# Editing a minibinder against a cytochrome b5 domain

The target is a cytochrome b5 heme-binding domain-containing protein from the green alga Ostreococcus. Its binding site spans helices and loops, with aromatic and other nonpolar side chains lying among charged ones.

Target sequence: MATRDGDGDAATTFTPATLRALVERSNGALCAFACDGVVFDATLGKDFYGVGGPYAALNGRDATRALATMKINVSDADEALGARGLTEEELKTLGEWRAKFESKYPRLGTFERRGEGN

The starting design is a helical minibinder of 94 residues: SKEIKKIKKESKKDYKEGFKEREKAIKKLIKESKGDKEKLKELRKIQKDGRDDEEDFYFALSKARNKDQLNEVLKLKEKADKFYKKKIEEIKNQ

The predicted pose of the binder on its target:
Amino acid sequence: MATRDGDGDAATTFTPATLRALVERSNGALCAFACDGVVFDATLGKDFYGVGGPYAALNGRDATRALATMKINVSDADEALGARGLTEEELKTLGEWRAKFESKYPRLGTFERRGEGN
Amino acid sequence: SKEIKKIKKESKKDYKEGFKEREKAIKKLIKESKGDKEKLKELRKIQKDGRDDEEDFYFALSKARNKDQLNEVLKLKEKADKFYKKKIEEIKNQ
């Protein structure tokens, strides 16, 4: 049903660099992270995702692999891999996390990998 | 495994006890803060967030399949417990 060209749904596409930059430029006003190709506006949860919060490691990052594999930190290596090579069980876990975030936070856009850096 | 199931059972019990204490503290502060609209708004948000975190913790705990994953979930619990304790203390001193 959904299309890639965003018919009727013009979503911003983020890369690792642009997502990180968006959060950094906000100077703490915005919390956002990616999960399973979707970037969520988690600012309502700023106490959790902001500086000093228990989930601060996810802020500005692609948390896909960390959430799928049940890690509390996002390493650069994990972020680079995203969902590649996840087991069926890990993909199911990822989907359940995504559903939880869909119920809590607005969508800012989509997330895709374009390269290895900035 | 039998060891992981035992740790999960103990972790659920520990979390339940800690969560109960947290809920009690928040409810007391709400009762004491009648007439303070901003403080009540903040307390109810923390209460809601704490209940959401409880659901997320039980979900995460149920999904841990090995000791490494279980340890990660328990670290998150420890971080969350410290966060709520600090937040409640801050509101208490407003």
């Amino acid at each position: 049903m959904a299309t890639r060209d965003g018919d009727g749904d013009a979503a911003t596409t983020f890369t690792p660099a642009t997502l990180r930059a968006l959060v950094e430029r906000s100077n703490g006003a915005l919390c956002a992270f990616a999960c399973d190709g979707v970037v969520f506006d988690a600012t309502l949860g700023k106490d959790f995702y902001g500086v000093g919060g228990p989930y601060a490691a996810l802020n500005g990052r692609d948390a896909t692999r960390a959430l799928a594999t049940m890690k509390i930190n996002v390493s650069d290596a994990d972020e680079a891999l995203g969902a590649r090579g996840l087991t069926e069980e890990e993909l199911k876990t990822l989907g359940e996390w995504r559903a939880k975030f869909e119920s809590k936070y607005p969508r800012l856009g989509t997330f895709e990998r374009r390269g290895e850096g900035n | 495994s039998k060891e992981i199931k035992k740790i999960k059972k103990e972790s659920k019990k520990d979390y339940k006890e800690g969560f109960k204490e947290r809920e009690k503290a928040i409810k007391k502060l709400i009762k004491e803060s009648k007439g303070d609209k901003e403080k009540l708004k903040e307390l109810r948000k923390i209460q809601k967030d704490g209940r959401d975190d409880e659901e997320d913790f039980y979900f995460a705990l149920s999904k841990a399949r090995n000791k490494d994953q279980l340890n990660e979930v328990l670290k998150l619990k420890e971080k969350a417990d410290k966060f709520y304790k600090k937040k409640i203390e801050e509101i208490k001193n407003q």

The binder's second helix meets target residues including Glu96, Trp97, Lys100 and Lys104, while its third lies against target Asp47, Phe48, Pro54, Tyr55, Met70 and Ile72. All structures and binding outcomes here are computed, not measured. Each trial edits the best design so far, called the baseline, and is compared with it.

## Trial 1: Leu76Met and Ala80Val

In the binder's third helix, Leu76 rests on target Tyr55 and Ile72, and Ala80 grazes target Pro54. After Leu76Met and Ala80Val, the predicted affinity for the target is higher, and both edits are kept.

Met76 retains leucine's partners, while Val80 settles against target Pro54 and Tyr55. Valine probably fills space that alanine leaves open, though either edit could contribute.

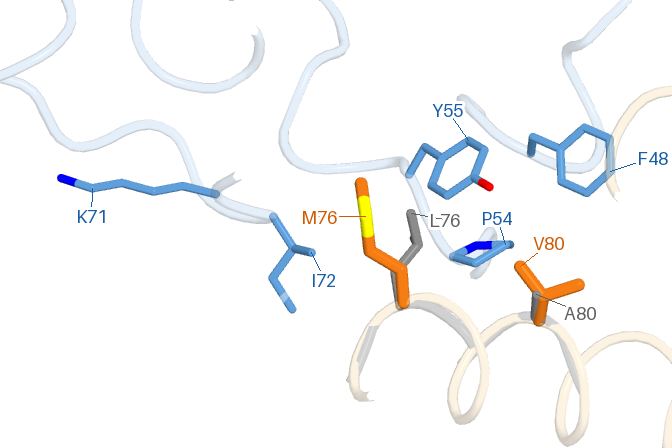
Leu76Met and Ala80Val near target Pro54, Tyr55 and Ile72, with old side chains gray, new ones orange and target residues blue. Only one of the repeated predictions is pictured each time, with dashes for its possible hydrogen bonds; some don't hold up in repeat predictions, and the text doesn't count them.

## Trial 2: Lys63Leu and Phe83Met

Lys63, in the binder's second helix, touches target Met70 and Thr93 and forms a salt bridge with Glu96. Third-helix Phe83 contacts target Asp47 and Pro54. In silico, the Lys63Leu and Phe83Met variant's affinity improves, making it the new baseline.

Leu63 nestles against target Met70, Glu96 and Trp97, and Met83 against target Asp47 and Phe48. Nonpolar packing may be worth more here than the lost salt bridge.

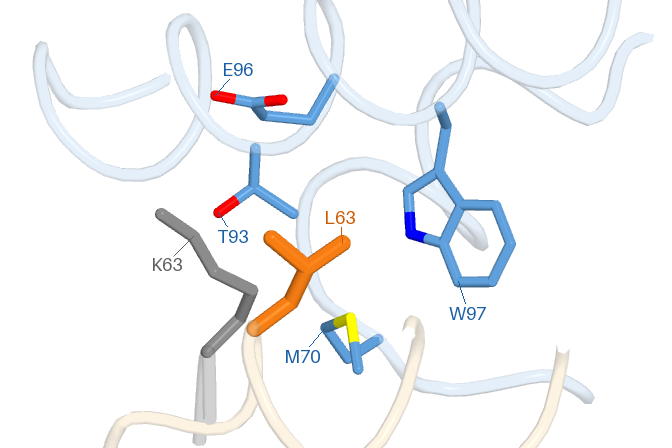
Lys63Leu beside target Met70, Thr93, Glu96 and Trp97.

## Trial 3: Asp56Arg and Arg65Gln

Second-helix Asp56 forms salt bridges with target Lys100 and Lys104, and Arg65, in the following binder loop, leans on target Glu89. With Asp56Arg and Arg65Gln, predicted binding goes down sharply, so the baseline stands.

The binder can no longer be placed reliably, leaving its contacts unknown. A likely cause is repulsion between the new arginine and the target's lysines.

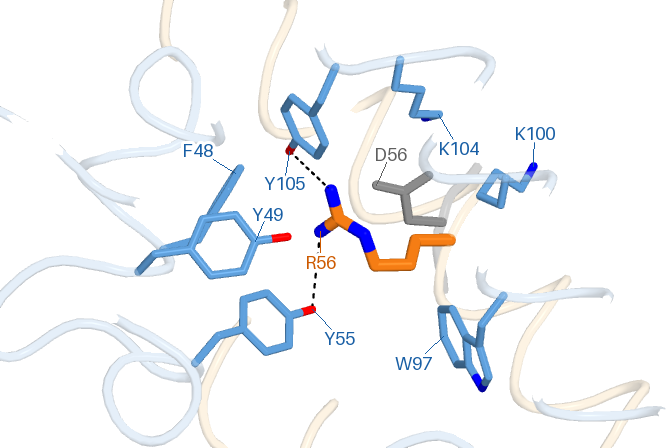
Asp56Arg with target Trp97, Lys100 and Lys104.

## Trial 4: Gly18Ala and Leu63Lys

Gly18, in the binder's first helix, has no lasting target contact, whereas Leu63 touches target Met70, Glu96 and Trp97. After Gly18Ala and Leu63Lys, the computed affinity is much lower, and both are dropped.

Lys63 regains its salt bridge with target Glu96, but gives up leucine's packing and approaches the target's positive Lys92. That makes it the likelier cause.

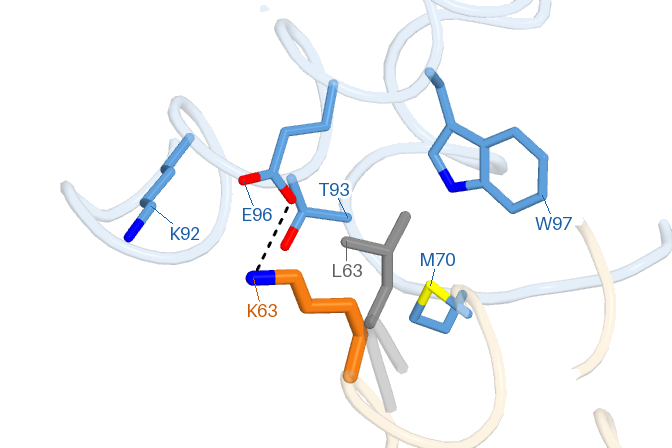
Leu63Lys among target Met70, Lys92, Glu96 and Trp97.

## Trial 5: Gln69Lys and Glu72Ile

In the binder's third helix, Gln69 hydrogen-bonds to the backbone of target Thr69 and touches Met70. Binder Glu72 only brushes target Met70, Lys71 and Ile72. The Gln69Lys and Glu72Ile variant's modelled affinity declines steeply, and the baseline holds.

Lys69 still touches target Met70, and the new isoleucine meets the target's Ile72. The backbone hydrogen bond disappears, which may outweigh the added packing.

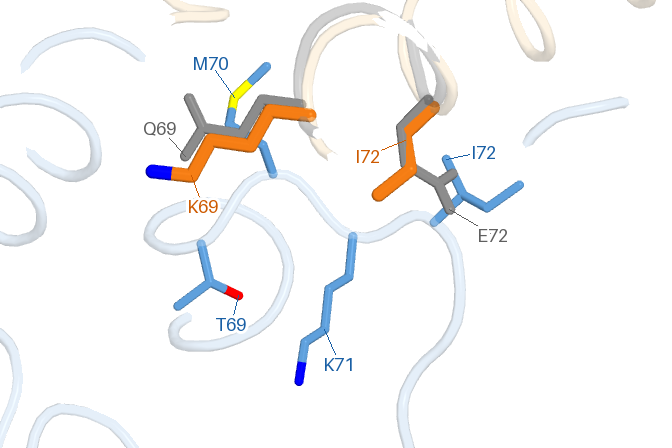
Gln69Lys and Glu72Ile along target Thr69, Met70, Lys71 and Ile72.

## Trial 6: Phe59Trp and Lys79Pro

Second-helix Phe59 lies against target Glu96, Trp97 and Lys100, and third-helix Lys79 against target Pro54. With Phe59Trp and Lys79Pro, predicted binding goes down, and neither is kept.

Both positions retain their partners, but binder Ala60 loses touch with target Trp97. The larger ring may crowd its neighbor, or proline may distort the third helix.

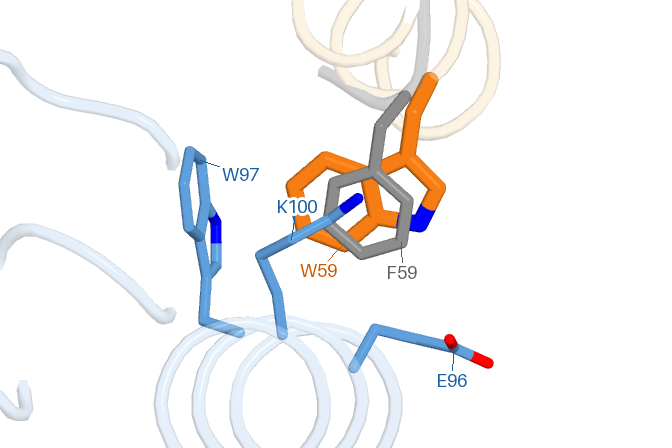
Phe59Trp beside target Glu96, Trp97 and Lys100.

## Trial 7: Asp49Lys and Leu63Tyr

Second-helix Asp49 sits near the target's similarly charged Asp47, while binder Leu63 contacts target Met70, Glu96 and Trp97. After Asp49Lys and Leu63Tyr, the expected affinity is far lower, and both are discarded.

No dependable bound arrangement emerges, so contacts cannot explain the loss. Tyrosine may be too bulky, though the charge reversal could also be responsible.

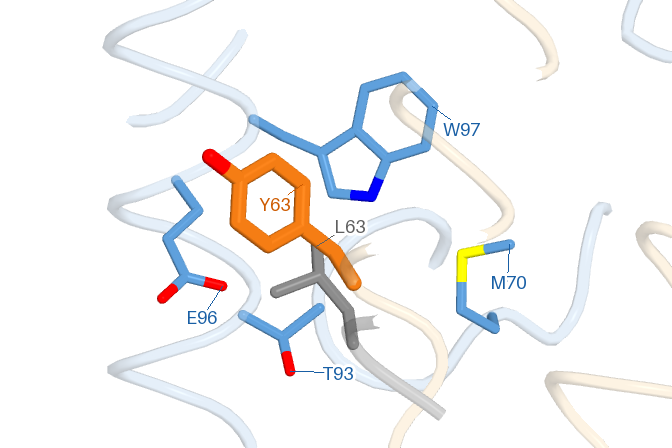
Leu63Tyr with target Met70, Thr93, Glu96 and Trp97.

## Trial 8: Arg65Met and Tyr84His

Binder Arg65 touches target Glu89, and third-helix Tyr84 rests on target Phe48. In silico, the Arg65Met and Tyr84His variant's affinity declines, leaving the baseline unchanged.

Met65 still meets target Glu89, but His84 merely grazes target Asp47. Although binder Met76 now reaches target Phe48, that may not repay the loss of tyrosine's packing or arginine's charge.

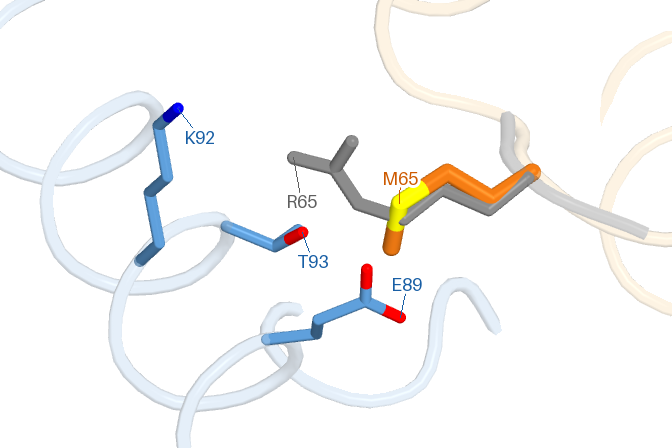
Arg65Met near target Glu89, Lys92 and Thr93.

## Trial 9: Glu72Asp and Lys87Glu

Binder Glu72 skims the target loop from Met70 to Ile72, and third-helix Lys87 forms a salt bridge with target Asp47. With Glu72Asp and Lys87Glu, computed binding goes down, so both are dropped.

Asp72 contacts target Ile72, while Glu87 has no stable partner. Elsewhere, binder Met76 trades target Ile72 for Phe48, and binder Glu55 pairs with target Lys100. Losing the bridge to Asp47 plausibly outweighs such gains.

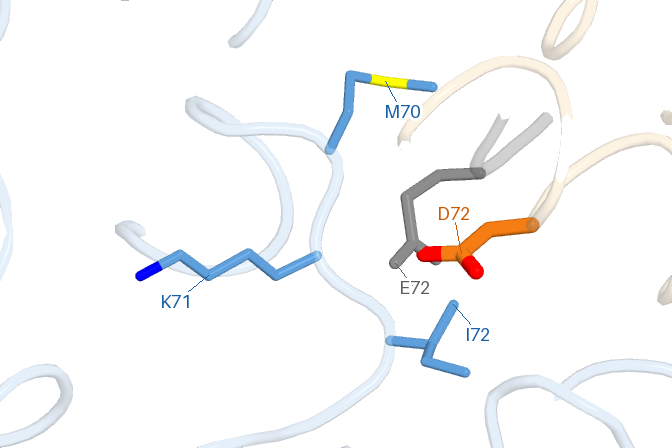
Glu72Asp beside target Met70, Lys71 and Ile72.

## Trial 10: Lys45Arg and Ala60Met

In the binder's second helix, Lys45 lightly touches target Leu44, and Ala60 sits against target Trp97. After Lys45Arg and Ala60Met, the predicted affinity is higher, and both join the baseline.

Arg45 forms a salt bridge with target Asp47, and Met60 stays on target Trp97. The new charge pair, a longer side chain covering the tryptophan, or both could explain the gain.

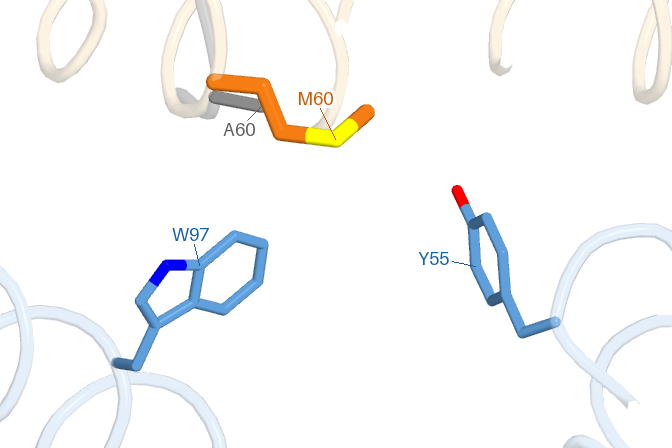
Ala60Met with target Tyr55 and Trp97.

## Trial 11: Leu43Ala, Gly50Ala and Glu72Asn

Second-helix Leu43 and Gly50 make no consistent target contact, and binder Glu72 only skims target Met70, Lys71 and Ile72. The modelled affinity of the Leu43Ala, Gly50Ala and Glu72Asn variant improves over the baseline, and all three carry forward.

Asn72 hydrogen-bonds to the backbone of target Met70 and rests against Ile72, perhaps anchoring that loop. Neither alanine engages the target, though replacing glycine may steady the helix.

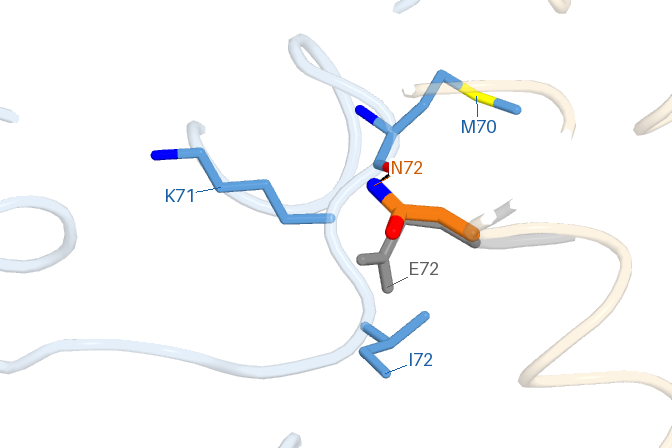
Glu72Asn beside target Met70, Lys71 and Ile72.

## Trial 12: Asp53Pro and Arg65Gln

Second-helix Asp53 contacts target Phe48, while binder Arg65 touches target Glu89 near Lys92. With Asp53Pro and Arg65Gln, predicted binding goes down, and the baseline stays.

Gln65 keeps touching target Glu89, but Pro53 loses its contact and probably strains the helix. Since Arg65Gln permits a defined complex here, Asp56Arg looks the likelier culprit in trial 3.

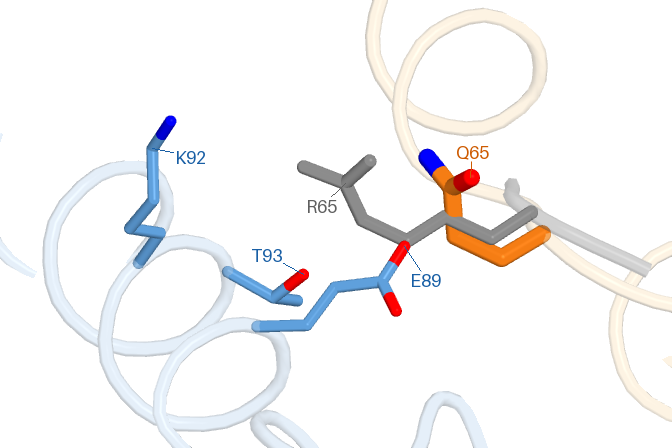
Arg65Gln near target Glu89, Lys92 and Thr93.

## Trial 13: Lys75Leu and Met76Leu

Third-helix Lys75 touches target Ile72, and neighboring Met76 spans target Pro54, Tyr55 and Ile72. After Lys75Leu and Met76Leu, the computed affinity is about the same, and neither is adopted.

Leu75 contacts target Ile72, while Leu76 keeps target Pro54 and Tyr55. Both positions seem tolerant, hinting that Ala80Val supplies more of the gain in trial 1.

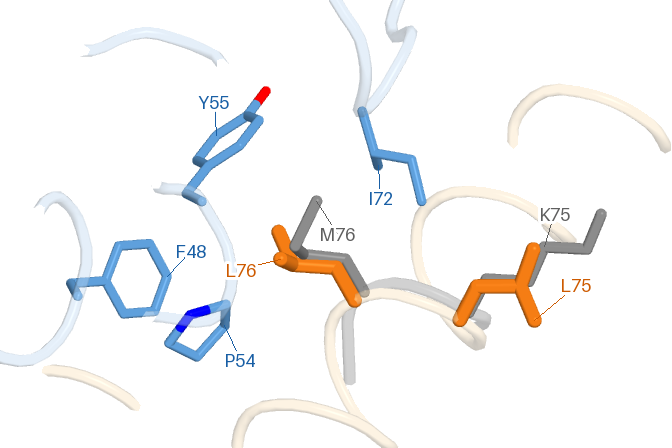
Lys75Leu and Met76Leu with target Phe48, Pro54, Tyr55 and Ile72.

## Trial 14: Leu63Glu and Lys79Met

Binder Leu63 lies against target Met70, Glu96 and Trp97, and binder Lys79 against target Pro54. In silico, the Leu63Glu and Lys79Met variant's affinity declines, so it is set aside.

Met79 preserves lysine's contact, while Glu63 exchanges leucine's packing for a hydrogen bond to target Thr93. That exchange probably accounts for the loss.

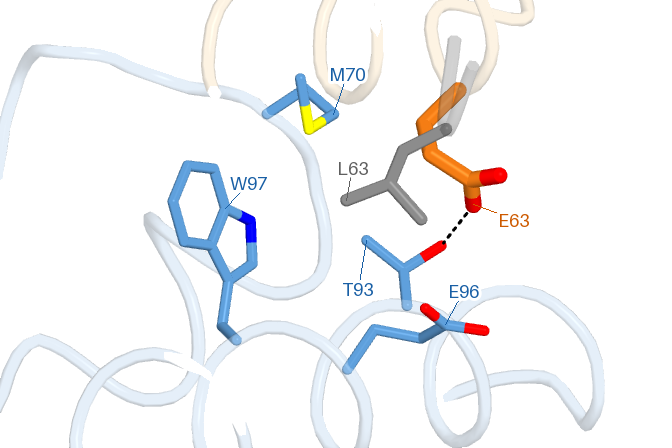
Leu63Glu among target Met70, Thr93, Glu96 and Trp97.

## Trial 15: Leu63Gln, Asn72Leu and Lys75Ser

Binder Leu63 again starts against target Met70, Glu96 and Trp97. Binder Asn72 bonds to the target's Met70 backbone and, like binder Lys75, touches target Ile72. With Leu63Gln, Asn72Leu and Lys75Ser, expected binding falls a long way, and none is kept.

Gln63 hydrogen-bonds to target Thr93 and Glu96, Leu72 meets target Lys71 and Ile72, and Ser75 loses contact. The new interactions apparently cannot replace Leu63's packing and Asn72's backbone bond.

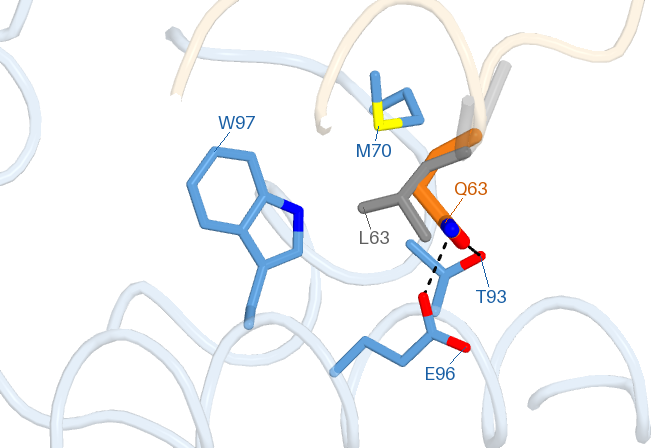
Leu63Gln among target Met70, Thr93, Glu96 and Trp97.

## Trial 16: Arg65Ala and Met83Asn

Binder Arg65 leans on target Glu89, and binder Met83 covers target Asp47, Phe48 and Pro54. After Arg65Ala and Met83Asn, the predicted affinity is lower, and the baseline remains.

Ala65 still touches target Glu89, while Asn83 swaps methionine's packing for a hydrogen bond to the backbone of target Gly52. Binder Arg45 also loses its salt bridge, so this part of the interface seems to loosen.

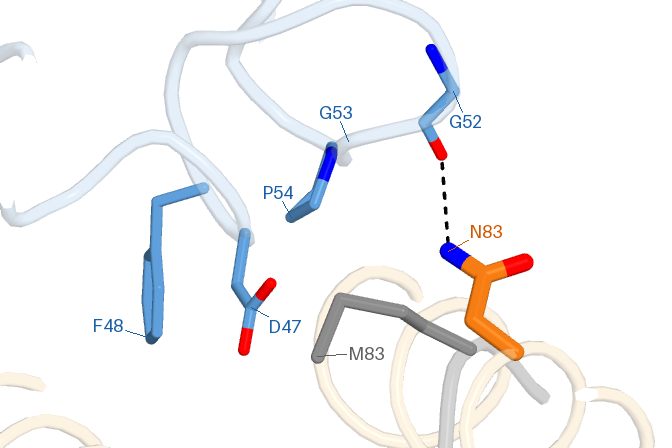
Met83Asn near target Asp47, Phe48, Gly52 and Pro54.

## The resulting design

The best design comes from trial 11 and carries Leu43Ala, Lys45Arg, Gly50Ala, Ala60Met, Lys63Leu, Glu72Asn, Leu76Met, Ala80Val and Phe83Met. Its interface is confidently modelled, and its predicted binding is far better than the starting design's.

Final sequence: SKEIKKIKKESKKDYKEGFKEREKAIKKLIKESKGDKEKLKEARRIQKDARDDEEDFYFMLSLARNKDQLNNVLKMKEKVDKMYKKKIEEIKNQ

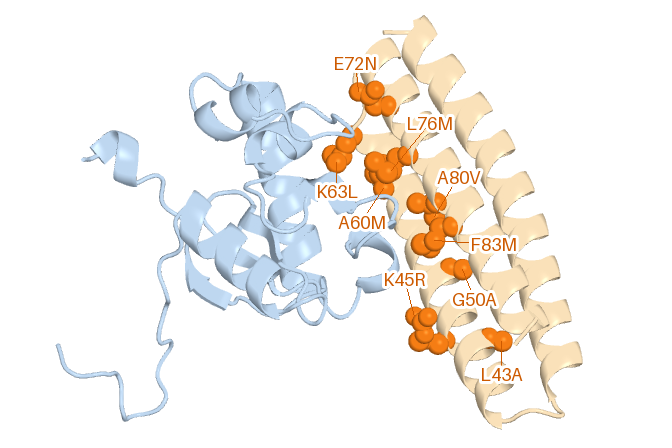
The final complex, with the target pale blue, the binder pale orange and side chains that differ from the start as orange spheres.

## What this target wants

Because edits always come in groups, these preferences are inferences. The predictions favor a nonpolar center: binder Phe59, Met60 and Leu63 around target Trp97, and binder Val80, Met83 and Tyr84 over the patch formed by target Phe48, Pro54 and Tyr55. Leucine at binder position 63 has the most support, while position 76 appears to accept methionine or leucine.

Around that center, they favor matched charges, with binder Asp56 facing target Lys100 and Lys104, and binder Arg45 and Lys87 facing target Asp47. Binder Arg65 near target Glu89 may also help. The amides of binder Gln69 and Asn72 suit the backbone of target Thr69 and Met70.

The predictions argue against charged, polar or bulky aromatic residues at binder position 63, charge reversals at salt bridges, prolines in the contacting helices, and trading nonpolar packing for a new hydrogen bond.